How does a binder grip a surface where greasy side chains lie among charged ones and exposed backbone? Burying hydrocarbon is favorable, but each polar group that loses its water needs a new partner. This site on the target, Septum-promoting GTP-binding protein 1, poses that problem to a nanobody.

Target sequence: MEDQPQHSVALKIGLIGDSQIGKTSLMVKYVEGTFDEDYIQTLGVNFMEKQISIRNTSITFSIWDLGGQKEFINMLPLVSNDAVAILFMFDLTRKSTLNSIKEWYRQARGFNRTAIPFLVGTKYDQFIDLPMEDQAEITLQALKFGRAMKAPIIFTSTSKSINVQKIFKVILSKAFDLKLNIPEITNVGEPILIYQST

Starting nanobody: EVQLVESGGGLVQPGGSLTLSCAASGSTSGLGSMAWYRQAPGKKRELVAGIQSNGIAFYMDSVKGRFTISRDNAKNSVYLQMNSLRAEDTAVYYCTALVRRPGRTYTERYWGQGTLVTVSS

The predicted pose of the binder on its target:
Amino acid sequence: MEDQPQHSVALKIGLIGDSQIGKTSLMVKYVEGTFDEDYIQTLGVNFMEKQISIRNTSITFSIWDLGGQKEFINMLPLVSNDAVAILFMFDLTRKSTLNSIKEWYRQARGFNRTAIPFLVGTKYDQFIDLPMEDQAEITLQALKFGRAMKAPIIFTSTSKSINVQKIFKVILSKAFDLKLNIPEITNVGEPILIYQST
Amino acid sequence: EVQLVESGGGLVQPGGSLTLSCAASGSTSGLGSMAWYRQAPGKKRELVAGIQSNGIAFYMDSVKGRFTISRDNAKNSVYLQMNSLRAEDTAVYYCTALVRRPGRTYTERYWGQGTLVTVSS
Repeated sequence: MEDQPQHSVALKIGLIGDSQIGKTSLMVKYVEGTFDEDYIQTLGVNFMEKQISIRNTSITFSIWDLGGQKEFINMLPLVSNDAVAILFMFDLTRKSTLNSIKEWYRQARGFNRTAIPFLVGTKYDQFIDLPMEDQAEITLQALKFGRAMKAPIIFTSTSKSINVQKIFKVILSKAFDLKLNIPEITNVGEPILIYQST
Repeated sequence: EVQLVESGGGLVQPGGSLTLSCAASGSTSGLGSMAWYRQAPGKKRELVAGIQSNGIAFYMDSVKGRFTISRDNAKNSVYLQMNSLRAEDTAVYYCTALVRRPGRTYTERYWGQGTLVTVSS
């Protein structure tokens, strides 16, 4: 009986980053459990919800996916305002998308200074095929950015279901001050999962 | 606690218009975004339109161009002007609001009881 209105807790989550990095795919994977390799460019903003129940409390993730094209920047306040967490997402195989994170972060913070920032790398399943030197360079730069942002750092693969669910478990842990017993992953070449120092 | 009270639902003919209102009362310090959802029989509750405290509005494609959301921050109220109504707009319409409390990293979401809109000749 999902249609009965009741008091619940909402966690608004913004997805921000360059286009064609898999933001929409991650949202769809988490909400519906599916993956489609056919990319459809996000035009404006996409929105999905996922409801979970913990004891007597309904918890709703409200996920807002901003298109990464420049002309959609005027919708950034819509995605950022009232967000509990903002995922600053980049493609692990395209260093330019990581370089863009500084500006995305600066602009989003103009509209929301209280959201928990996350640094999320996508396409880990493709990243592992890069030369190890490139993997190290990109990982070390991501660690530097995440430390500066005081953000959890998570490398994900939507197609292989790597760390997608764990993003949302970390959000829950931080939003509700809950103990989370997932071991961190900190080594170059592995699917990074760092959240405890933040 | 925040209470949300909707009004303005009713029976209207196709092509007609209706204005829904929703007022928030109680512990409204930290009141943020407000929105309208609707639920038709046998369907999931869906977002219709939302508006942030700074006036930025968002509409789902199914209602864009026909519905207008607005708010009056002094009255803690949100309004939904529904024009060019169709049979598929028949649903229970729910007001919802997000409230951020000091010292919390999450928001509280409150719902109204809903108001029925029926579009039928």

All structures and outcomes here come from computational predictions of the complex, and none has been measured. Each round compares a variant with the working design, the best one so far. Numbering runs sequentially along each chain rather than by an antibody scheme, and residues belong to the nanobody unless marked as the target's.

What does R109L do in round 1? R109 lies in CDR3, the third binding loop, and has no contacts to go by, since the starting design cannot be placed reliably on the target.

Result: The modelled interaction gets weaker, so the starting design stays. The variant's placement is also uncertain, which leaves the difference unexplained.

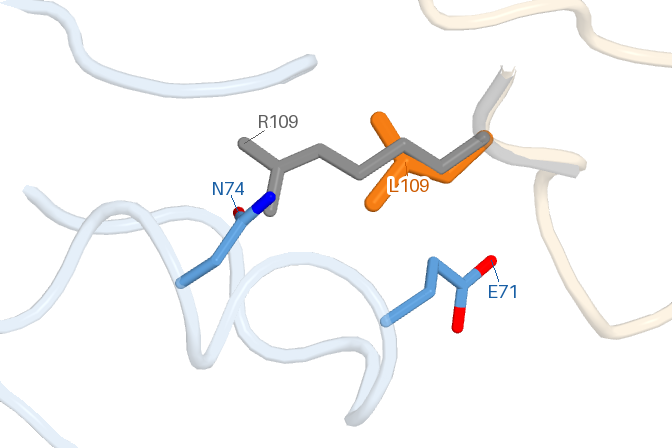
R109L near target E71 and N74, with the old binder laid onto the new pose, the old side chain gray, the new one orange and target residues blue. Dashes in these pictures mark polar contacts in a single prediction; some don't hold up in repeat predictions, and the text doesn't count them.

In round 2, what follows from T105L, which turns a small polar CDR3 residue, also without dependable contacts, into a larger nonpolar one?

Result: The variant is predicted to bind far better and becomes the working design. The nanobody now takes a definite position, with L105 against A175 in a target helix. Leucine probably supplies a hydrophobic anchor that threonine is too short and polar to provide.

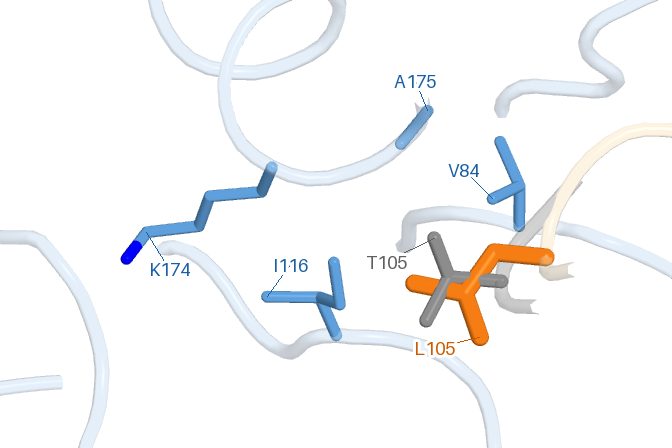
T105L with target V84, I116, K174 and A175.

How does CDR3 respond to L98E+E108D+R109L in round 3? L98 grazes target A10, and E108 brushes target S8 and V9. R109 forms a backbone-to-backbone hydrogen bond with target S8, rests on target A10 and makes a salt bridge to target E49.

Result: Together the substitutions are predicted to stabilize the complex, and all are carried forward. E98 sits against target A10, and D108 hydrogen-bonds to target H7. L109 gives up the salt bridge but keeps the backbone bond and lies along target S8 and V9. Elsewhere, F58 gains contact with target F47, and Y106 with target L11. The loop may fit the target strand more closely, but no single substitution can take the credit, and R109L alone was unfavorable in the starting design.

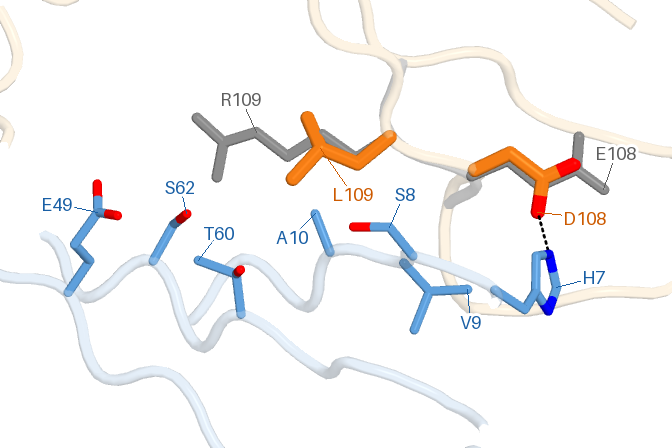
R109L and E108D with target H7, S8, V9, A10 and E49.

Round 4 moves to CDR1, where S33 only just reaches target D82. What is the effect of S33E?

Result: It is expected to hurt badly and is dropped. E33 merely skims target W64, while F58 loses contact with target V45. A longer, charged side chain may be hard to accommodate here, and repulsion from target D82 could add to the cost.

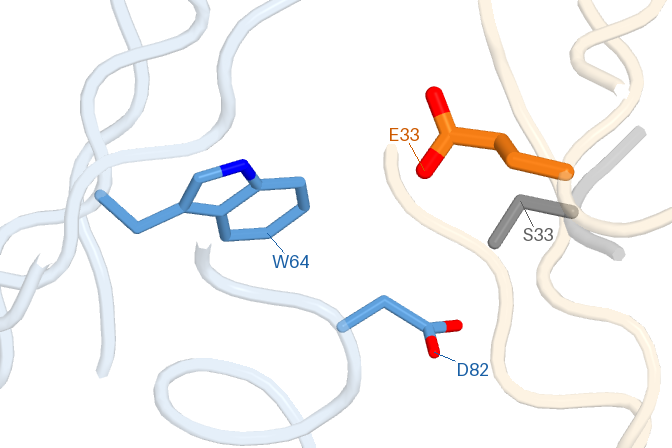
S33E with target W64 and D82.

What happens with T107W in round 5? T107, in CDR3, is tied to target A10 by a hydrogen bond between their backbones.

Result: The modelled interaction gets stronger, and W107 joins the working design. It keeps that bond, lies against target D82 and hydrogen-bonds to the backbone of the same residue. L105 gains contact with target I116, while Y106 leaves target L11. Tryptophan probably suits this spot because it combines a broad ring with an NH donor.

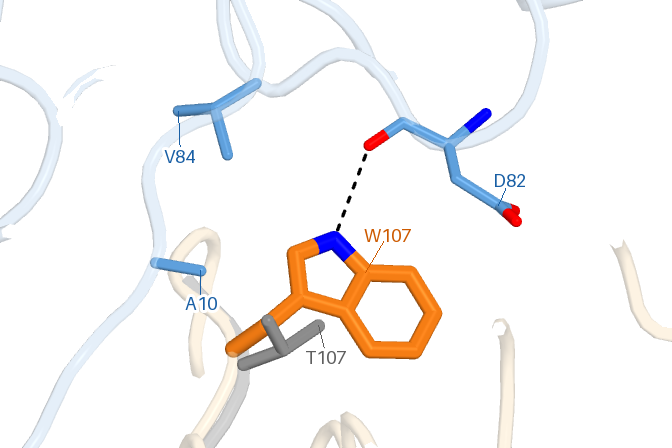
T107W with target A10, D82 and V84.

In round 6, how does S33K fare, putting a positive charge where serine lightly touches target D82?

Result: Predicted binding is worse, and S33 stays. K33 makes only glancing contact with target S62. M60 picks up target F47, but F58 loses target L78. Since both charges are disfavored, the small size or neutrality of serine seems to matter more than complementing the nearby acid.

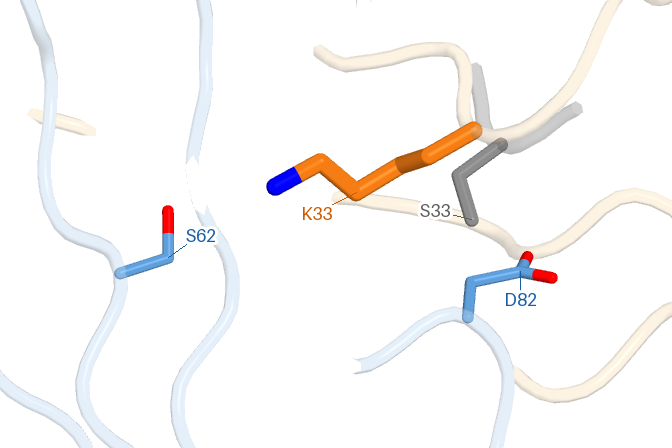
S33K with target S62 and D82.

Round 7 tries W107N. What comes of placing a small amide where tryptophan bonds to the backbones of target A10 and D82 and leans on the latter?

Result: The change is predicted to destabilize the complex greatly, so W107 remains. N107 keeps only the backbone bond to target A10, and L105 slips off target I116, although Q52 gains contact with target L78. Asparagine can donate hydrogen bonds too, but it apparently lacks the reach and surface of the ring.

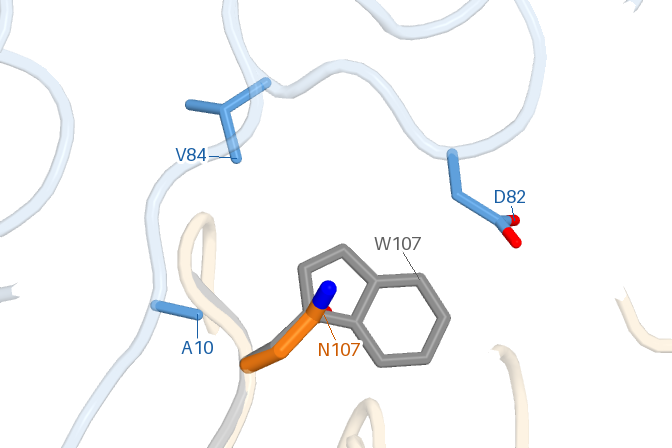
W107N with target A10, D82 and V84.

What does Q52K+F58T+W107T do in round 8? In CDR2, Q52 hydrogen-bonds to the backbone of target L78 and to target N81, which it also rests against, while F58 nestles among target V45, F47, W64 and L78. W107 engages target A10 and D82.

Result: The modelled interaction gets far weaker, and the set is discarded. The nanobody no longer has a dependable position. Removing aromatic rings from both loops plausibly strips away buried surface, though that cannot be separated from the new charge at position 52.

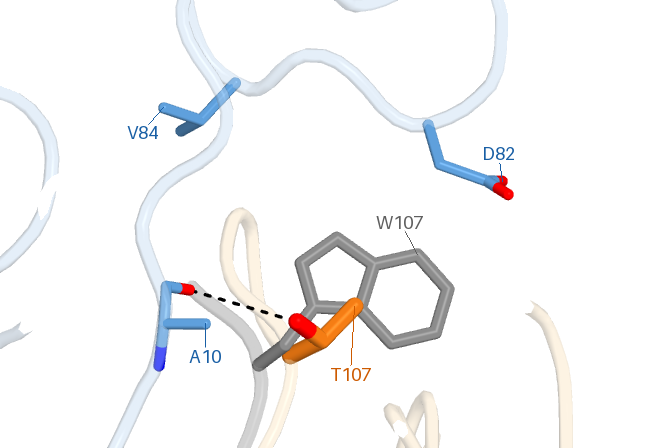
W107T with target A10, D82 and V84.

How does R100T+L105I+L109I compare in round 9? Within CDR3, R100 grazes target T114, L105 presses on target I116 and A175, and L109 lies along target S8 and V9, sharing a backbone bond with the former.

Result: This variant is predicted to bind far worse and is set aside. Its placement is too uncertain to assign contacts. Isoleucine is as greasy as leucine but branches closer to the backbone, so shape may be the trouble, although the loss of R100 could also be responsible.

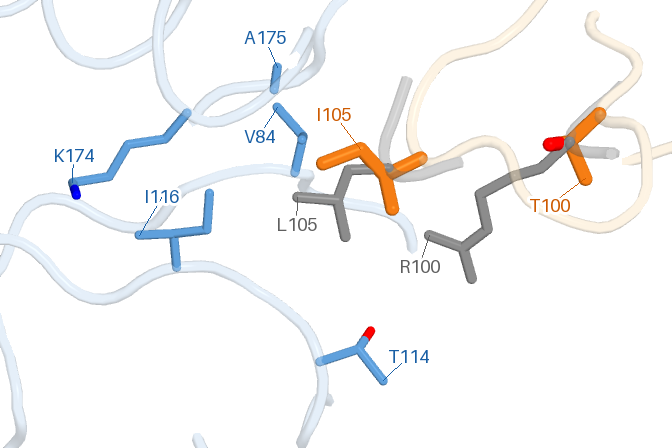
L105I and R100T with target V84, T114, I116, K174 and A175.

Round 10 exchanges one aromatic residue for another with W107Y. What happens when tyrosine takes the place of tryptophan beside target A10 and D82?

Result: The exchange is expected to hurt, and the working design keeps W107. Y107 retains the backbone bond to target A10 and still lies against target D82, hydrogen-bonding to that residue but no longer to its backbone. The penalty is milder than with asparagine, which suggests that a ring is useful and that tryptophan has the more suitable size and donor geometry.

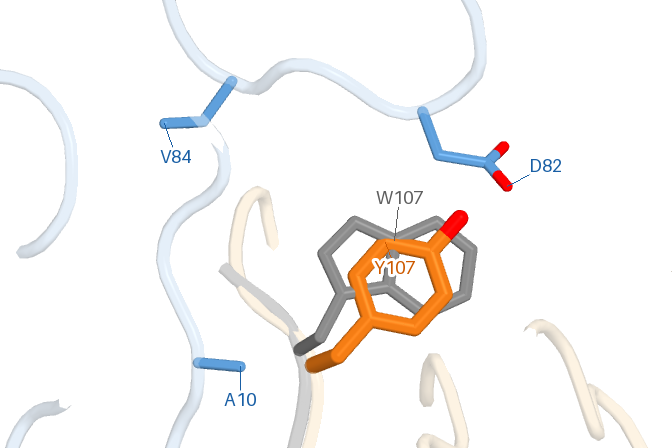
W107Y with target A10, D82 and V84.

In round 11, what is the effect of I56V, which trims a carbon from the CDR2 residue resting on target L78?

Result: The modelled interaction weakens, so I56 is retained. V56 has no lasting contact with the target, and although M60 now meets target F47, that does not appear to compensate. Valine is probably just too short to reach the target leucine.

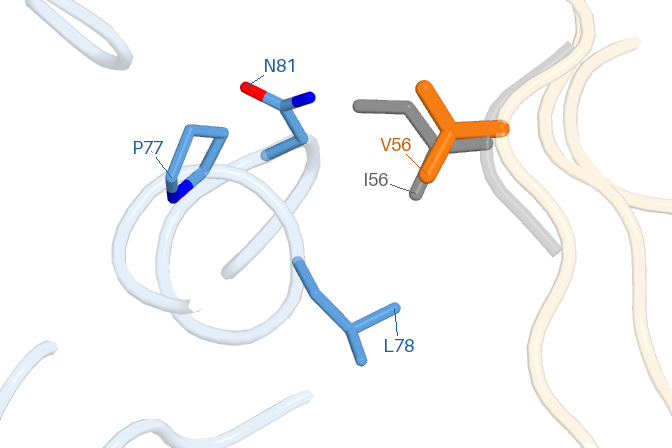
I56V with target P77, L78 and N81.

What about Q52S+F58N+W107T in round 12? Beforehand, Q52 bonds to target L78 and N81, F58 sits among target V45, F47, W64 and L78, and W107 holds target A10 and D82.

Result: A large destabilization of the complex is predicted, and the working design is unchanged. No reliable pose emerges. Unlike round 8, this set adds no charge, so small polar side chains seem unable to replace the original group, though their individual shares are unknown.

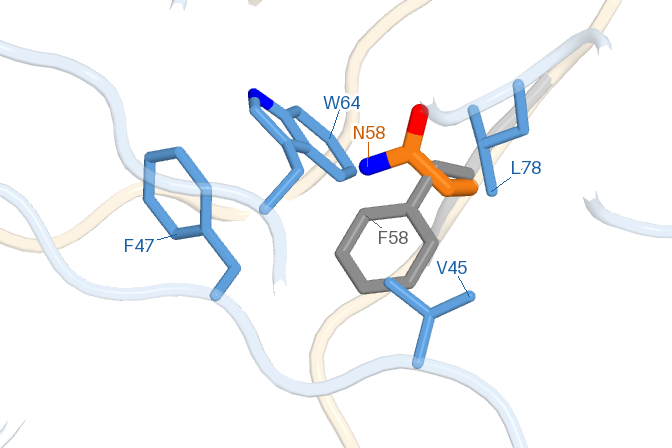
F58N with target V45, F47, W64 and L78, the variant laid onto the earlier design's pose.

Round 13 brings Q52L+Y106V+W107N. Q52 has its hydrogen bonds to target L78 and N81, Y106 in CDR3 leans on target V9 and F176, and W107 spans target A10 and D82. Where does this combination lead?

Result: It is expected to hurt severely and is not kept. The nanobody cannot be positioned with any certainty. W107N was already very costly alone, so this round says little about the other substitutions.

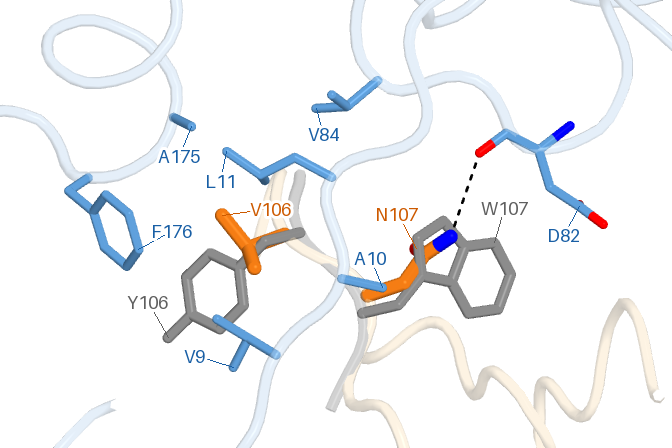
Y106V and W107N with target V9, A10, D82 and F176.

What does Y106F do in round 14, removing only the hydroxyl from the ring that lies against target V9 and F176?

Result: Binding is predicted to be far worse, and Y106 stays. The variant has no well-defined pose. Tyrosine's contacts do not explain so large an effect, since they include no hydrogen bond to the target. The hydroxyl might support the loop's own shape, but that is conjecture.

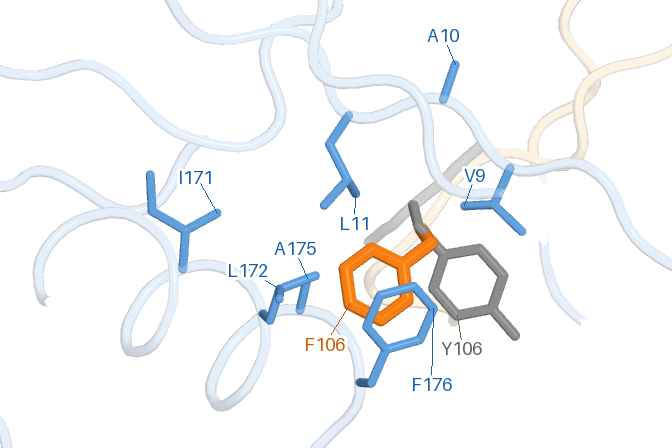
Y106F with target V9, L11, A175 and F176, the variant laid onto the earlier design's pose.

In round 15, how does I56R fare, placing a long, positively charged side chain where isoleucine meets target L78?

Result: The modelled interaction becomes much weaker, and I56 is kept. No trustworthy arrangement of the complex remains. Arginine's charged tip is probably a poor partner for leucine, and together with valine it suggests that this position needs both reach and nonpolar character.

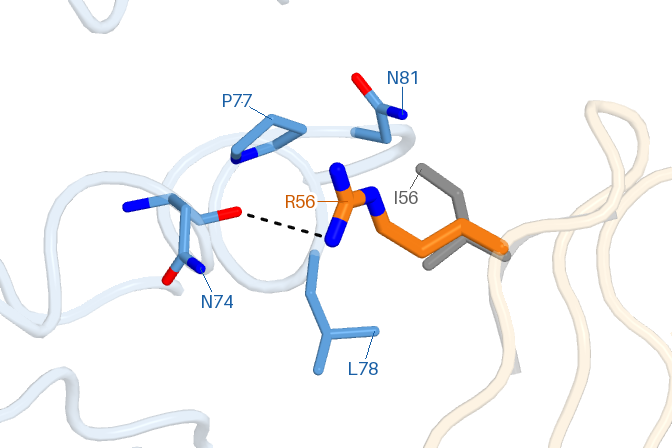
I56R with target N74, P77, L78 and N81.

What follows from N54P in round 16, at a CDR2 residue that only brushes target N81?

Result: Proline is predicted to destabilize the complex substantially, so N54 remains. P54 touches target N81 just as lightly, but over in CDR3, L105 loses target I116. Proline restricts the backbone and removes its NH, so it may reshape CDR2 and shift how the whole nanobody sits.

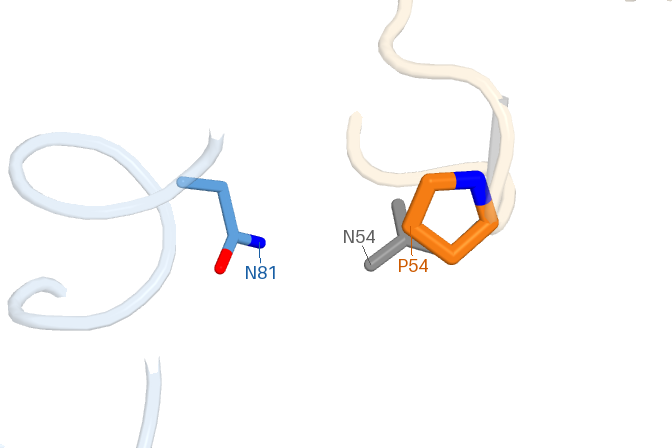
N54P with target N81.

The best design of the series is the working design from round 5, which carries L98E+T105L+T107W+E108D+R109L. It is predicted to bind far better than the start, with a confidently modelled interface.

Final sequence: EVQLVESGGGLVQPGGSLTLSCAASGSTSGLGSMAWYRQAPGKKRELVAGIQSNGIAFYMDSVKGRFTISRDNAKNSVYLQMNSLRAEDTAVYYCTAEVRRPGRLYWDLYWGQGTLVTVSS

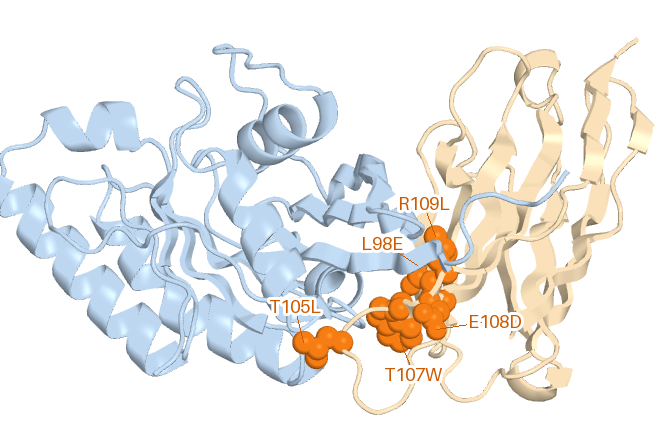
The whole final complex, with the target pale blue, the nanobody pale orange and side chains that differ from the start as orange spheres.

Against this target, the predictions favor a CDR3 that pairs its backbone with the target strand, position 107 with target A10 and position 109 with target S8. The best-supported side chains in this loop are leucine at 105, against target I116 and A175, tyrosine at 106, against target V9 and F176, and tryptophan at 107, which both covers and hydrogen-bonds to target D82. E98, D108 and L109 are supported only as a group.

In CDR2, the predictions favor a nonpolar residue with isoleucine's reach at 56, facing target L78. They also place aromatic F58 in the hydrophobic patch around target F47 and W64, and polar Q52 beside target N81, though neither was varied alone. The framework, left unchanged throughout, completes the modelled interface: Y37 hydrogen-bonds to target E49, R45 forms a salt bridge with that acid and a hydrogen bond with target Q51, and L47 rests on target F47.

The predictions disfavor long charged residues at 33, proline at 54, a shorter or charged residue at 56 and smaller side chains at 107. Even conservative substitutions deserve caution, since losing one carbon at 56 or one hydroxyl at 106 is enough to weaken the modelled interaction.